Client: The target is the flagellar protein FliT from Clostridium: MDLDECLETYKAITLELIEKTKHGEDLEELLAQRSKVINEIGNIDFSKEELKNKISDLLILELDSELQSLVKAEKIKTKKQIDALRKNREARKNYGKIQEKPNFFSARS

The starting design is a 67-residue minibinder: QDRRRYRRIKRIARRAARNNMRIKMLLLRRLLSNSDDEDDGSSSDSELAEAILAALRKLAKEAKADE

This is the structural model for those sequences.
Amino acid sequence: MDLDECLETYKAITLELIEKTKHGEDLEELLAQRSKVINEIGNIDFSKEELKNKISDLLILELDSELQSLVKAEKIKTKKQIDALRKNREARKNYGKIQEKPNFFSARS
Amino acid sequence: QDRRRYRRIKRIARRAARNNMRIKMLLLRRLLSNSDDEDDGSSSDSELAEAILAALRKLAKEAKADE
Repeated sequence: MDLDECLETYKAITLELIEKTKHGEDLEELLAQRSKVINEIGNIDFSKEELKNKISDLLILELDSELQSLVKAEKIKTKKQIDALRKNREARKNYGKIQEKPNFFSARS
Repeated sequence: QDRRRYRRIKRIARRAARNNMRIKMLLLRRLLSNSDDEDDGSSSDSELAEAILAALRKLAKEAKADE
């Protein structure tokens, strides 16, 4: 593959990753495909001018930034959900103990 | 289940970041090692290199925050 084909493929995979991340789909196969394309780009000789033109034309840096932001946001969201569930589980445990003791259930204070 | 889901997204985030760093390191290496320093570091070449470096610094900072 030449540089054009490799970078077009990289862009296409990155766009698919962006869409799948938005829909919570599995990314592992596409990430493996992206790794293969990165390897192929590493085997190609190209000039600075060719590289600069293709990266700018294909919006490679912008798309990578968007994907990274989406994956980071999904990670943060998942962490917050887990932390909230732990906090709720701990609070529910304490309420369960109180409800198992009638004195606290009557809560007349 | 929620720990498994978080471990999965963490693994995926690391792979995505590693992919991102790999391509950027590869591109930067090619920009610097072609011995085209006589490209004179014109503003357009410097802008691309700076953009790649900025993206790499951001990725490294985020990886450090993840421990």

Where do they meet?

Consultant: On a mostly helical surface. The binder's first helix runs from target I82 and K75, past R34 and D64, to I38, L51 and I55. Its second helix lies along target K52, L61 and K72. Structures and binding outcomes here are model predictions, so experiments might disagree. Replacements are always in the binder, and the partners I name are the target's.

Client: What do D2->L, A16->V and N19->Q do?

Consultant: Originally D2 touches I82, A16 has a backbone hydrogen bond to R34, and N19 bonds to R34 beside I38. The mutant ranks better and becomes the incumbent. L2 adds Q81, V16 rests against L67 and V71, and Q19 keeps its partners while reaching S35 and the backbone of target L31. Extra nonpolar contact and a longer amide may both help.

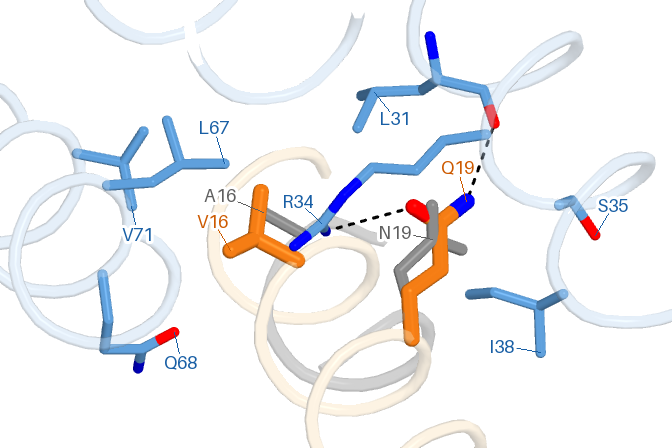
N19->Q and A16->V near target R34, I38, L67 and V71, with old side chains gray, new ones orange and target residues blue. In every panel, a dashed line is a polar contact in that particular model; some don't hold up in repeat predictions, and the text doesn't count them.

Client: And L27->K with S44->F?

Consultant: Binder L27 sits against L51 and I55, and S44 hydrogen-bonds to K52. This is a far poorer predicted binder. K27 only grazes the nearby leucines, and F44 finds no lasting partner. A charge probably suits that greasy patch badly, though the lost serine bond may contribute.

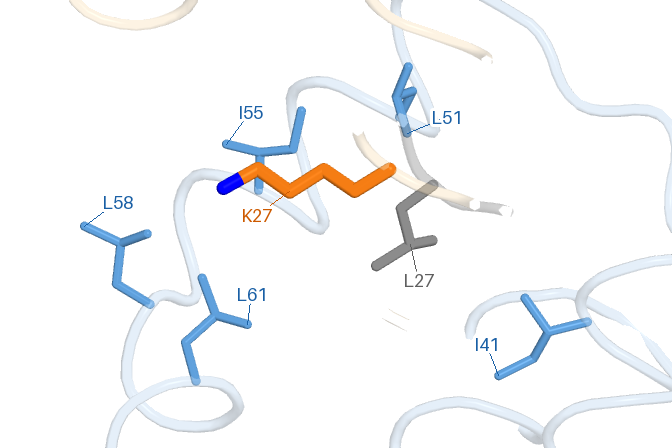
L27->K among target L51, I55, L58 and L61.

Client: What about A13->S and S35->Y?

Consultant: A13 brushes Q68 and V71, while binder loop residue S35 bonds to K48. The ranking hardly moves, so the incumbent stays. S13 remains marginal and Y35 loses the bond, which seems dispensable.

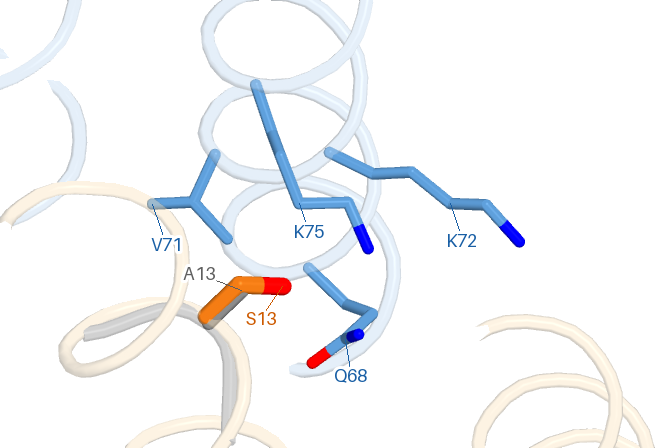
A13->S near target Q68, V71 and K72.

Client: How do N20->Y, R22->T and A51->L fare?

Consultant: N20 hydrogen-bonds to R34 and the D64 backbone, R22 touches I38 and bonds to N39, and A51 skims L61. The combination is computed to be strongly unfavorable. Y20 lies against D64 and Q68 without either bond, T22 keeps only I38, and the new leucine has no stable contact. Losing the asparagine's bridge between target helices is a plausible cause.

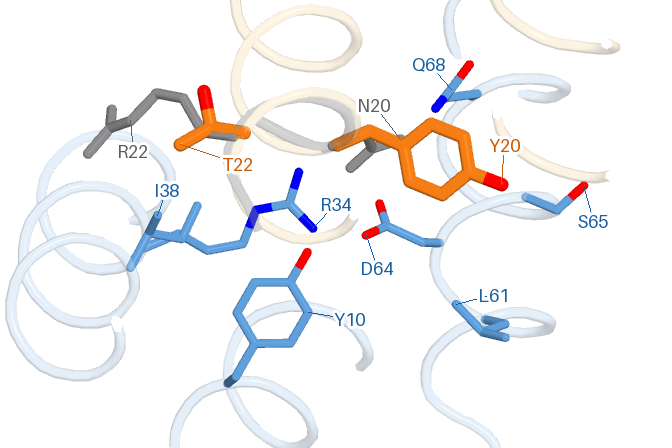
N20->Y and R22->T with target R34, I38, D64 and Q68.

Client: Take R11->K, L31->A and L48->I.

Consultant: R11 forms a salt bridge with E28, binder L31 meets L51, and L48 leans on K52 and I55. By the model, the mutant is less likely to bind. K11 and I48 disengage, A31 hardly reaches the target, and the second helix also loses L61 and Q68. That loosening may explain the decline.

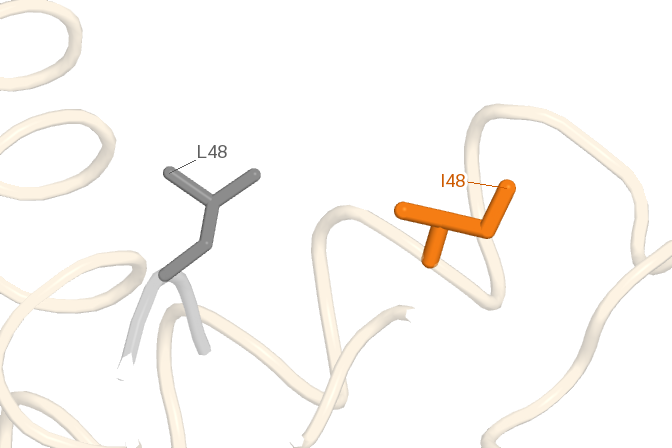
L48->I, with the old binder overlaid on the new pose and no target residue near enough to draw.

Client: What happens with R8->K, I23->L and L26->I?

Consultant: R8 has no regular partner, I23 nestles against Y10, I38 and I41, and L26 covers I38 and G42. The effect is computed to be neutral, and the incumbent remains. K8 pairs with target D26, L23 keeps the same neighbors, and I26 trades I38 for I41. This surface apparently accepts either isomer.

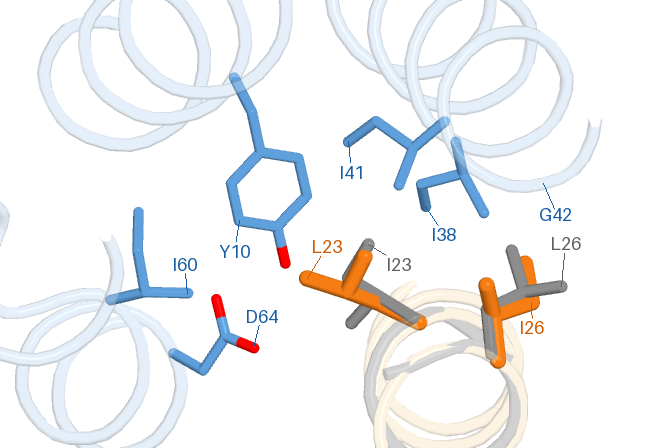
I23->L and L26->I against target Y10, I38, I41 and G42.

Client: And A13->L, K24->R and I52->V?

Consultant: A13 is peripheral, K24 touches L61 and pairs with D64, and I52 also touches L61. The mutant ranks about level and is set aside. L13 reaches V71 and K72, and R24 keeps the salt bridge while bonding to the L61 backbone. V52 loses contact, so gains and losses may cancel.

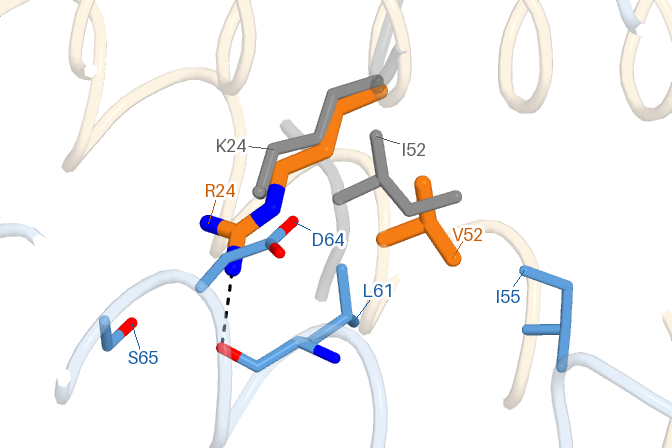
K24->R and I52->V near target L61 and D64.

Client: What of R15->S, R30->T and S42->T?

Consultant: R15 pairs with E28 beside target L31, R30 bonds to the I44 backbone and touches F46, and S42 is unengaged. Predicted binding is essentially unchanged, leaving the incumbent in place. S15 gives up the salt bridge, T30 meets F46 and L51 without the bond, and T42 stays free. Neither arginine looks essential.

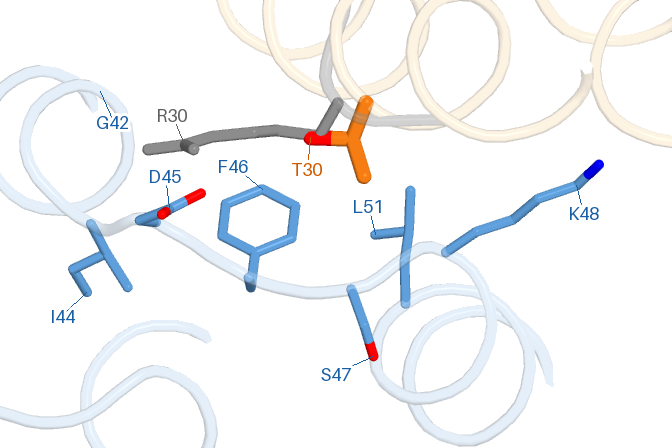
R30->T near target I44, F46 and L51.

Client: Consider Q19->V, D45->L and D66->Q.

Consultant: Q19 bonds to target L31 and R34, binder D45 pairs with K48 and K52, and D66 pairs with K75. This one ranks worse. V19 and L45 keep only nonpolar contact, and Q66 scarcely meets K75. Removing acids that face lysines probably hurts, though the glutamine's lost bonds could too.

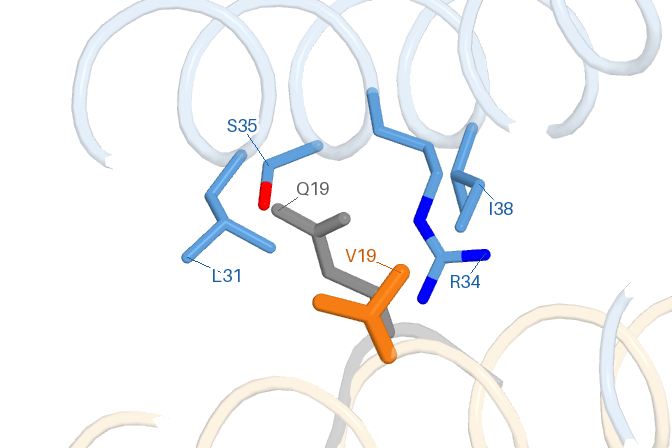
Q19->V beside target L31, R34, S35 and I38.

Client: How about L2->E, Q19->H and S35->D?

Consultant: L2 touches Q81 and I82, Q19 has those same bonds, and binder S35 bonds to K48. The mutant is about as likely to bind, by the model, and is not kept. E2 retains I82 and D35 disengages. H19 lies along target L31, R34, S35 and I38 without hydrogen bonds, so coverage may matter more here than bonding.

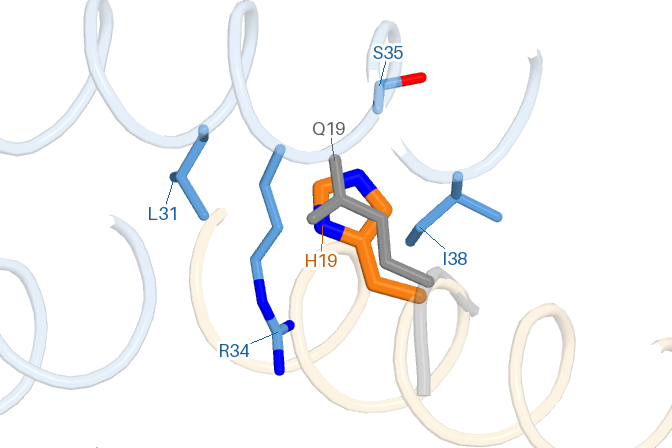
Q19->H beside target L31, R34, S35 and I38.

Client: What about R22->H with L27->F?

Consultant: R22 touches I38 and bonds to N39, and binder L27 contacts L51 and I55. The pair is computed to be favorable, giving a new incumbent. H22 keeps only I38, while F27 extends to L7 and I60 as well. The ring likely fills the hydrophobic pocket more fully, though its effect cannot be separated from the histidine's.

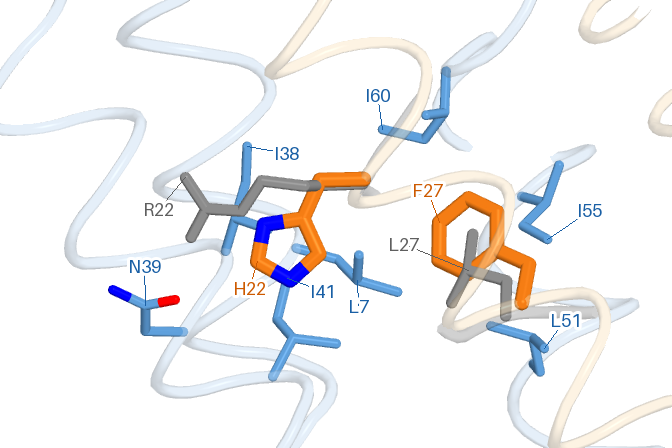
L27->F and R22->H with target L7, I38, L51, I55 and I60.

Client: And R15->M with F27->R?

Consultant: R15 pairs with E28, and F27 occupies that pocket. The mutant ranks far worse. M15 touches target L31 without a salt bridge, and R27 retains only I55 while approaching the like-charged K52. Since the E28 bridge was lost harmlessly before, the arginine is the likelier cause, echoing lysine at this position.

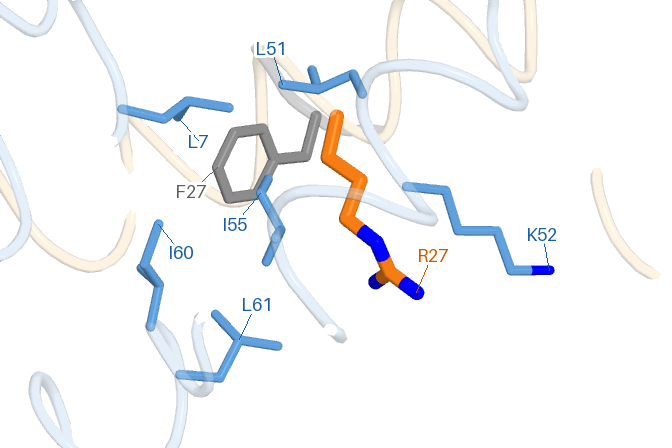
F27->R near target L51, K52, I55 and I60.

Client: What do Y6->R, N20->V and E62->Y give?

Consultant: Y6 spreads over K75, T78, K79 and I82, N20 links R34 to D64, and E62 pairs with K72. By the model, binding is much less likely. R6 keeps most neighbors and bonds to the K75 backbone, but V20 loses both hydrogen bonds and Y62 the salt bridge. Either loss could matter, as could added positive charge among lysines.

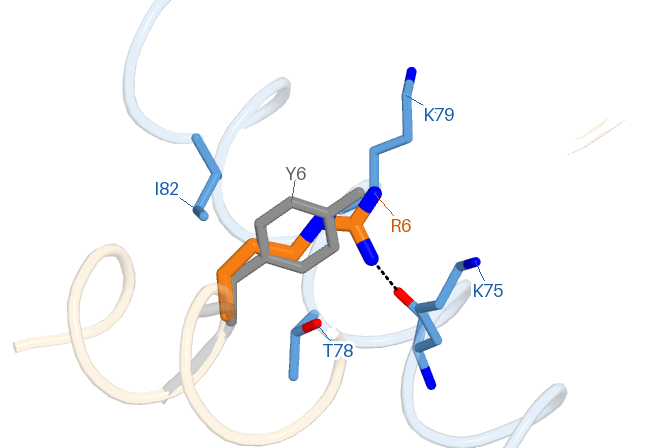
Y6->R beside target K75, T78, K79 and I82.

Client: How do L26->I and L31->I compare?

Consultant: L26 covers I38, I41 and G42, while binder L31 touches L51 and has a backbone bond to K48. The result is a comparable predicted binder, so the incumbent holds. I26 keeps only G42, and I31 only L51. Both positions seem tolerant of a similar hydrophobic residue.

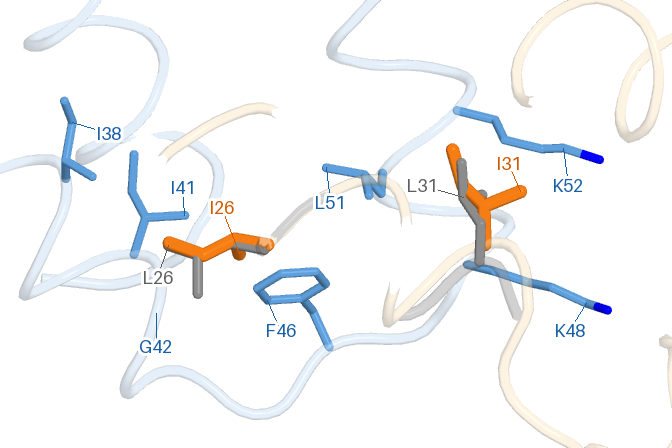
L26->I and L31->I near target G42, K48 and L51.

Client: And N20->F with L59->F?

Consultant: N20 bridges R34 and D64, and L59 rests on Q68. These replacements make a much poorer predicted binder. F59 still meets Q68, but F20 touches D64 without hydrogen bonds, and binder V16, F27 and E62 each lose a partner. Every mutant lacking N20 falls sharply, which suggests its small amide matters, although it is never replaced alone.

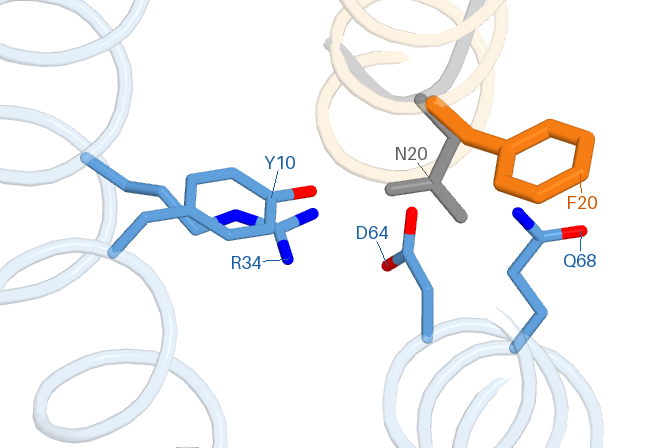
N20->F near target Y10, R34, D64 and Q68.

Client: What about Y6->E, S35->M and E62->H?

Consultant: Y6 spans K75 to I82, binder S35 now only brushes K48, and E62 pairs with K72. The set is computed to be unfavorable. E6 keeps just T78 and I82, M35 stays marginal, and H62 touches K72 without a salt bridge. Lost ring contact and lost charge pairing are both plausible reasons.

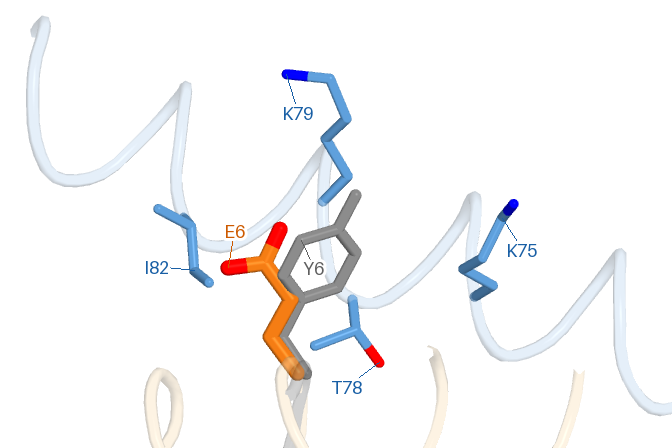
Y6->E beside target K75, T78, K79 and I82.

Client: Which design comes out on top?

Consultant: The incumbent carrying D2->L, A16->V, N19->Q, R22->H and L27->F. It ranks better than the start and has a confidently predicted interface: QLRRRYRRIKRIARRVARQNMHIKMLFLRRLLSNSDDEDDGSSSDSELAEAILAALRKLAKEAKADE

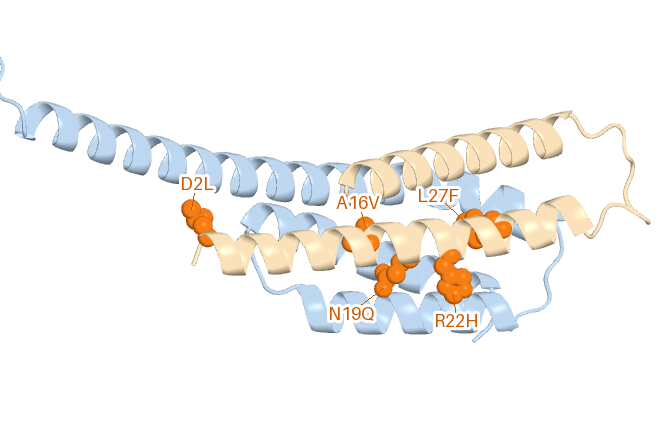
The final complex, with the target pale blue, the binder pale orange and side chains differing from the start as orange spheres.

Client: So what does this target want?

Consultant: The predictions favor a large hydrophobic residue at binder position 27, preferably phenylalanine, against target L7, L51, I55 and I60, and asparagine at 20 between target R34 and D64. Around these, they favor aliphatic residues at binder 16, 23, 26, 31 and 48, glutamine or histidine at 19, and tyrosine at 6. Acids at binder 45, 62 and 66 suit target K52, K72 and K75. Because replacements come in groups, each preference is an inference, but the clearest things to avoid are positive charge at 27, hydrophobic side chains at 20, and stripping acids from the binder's second helix.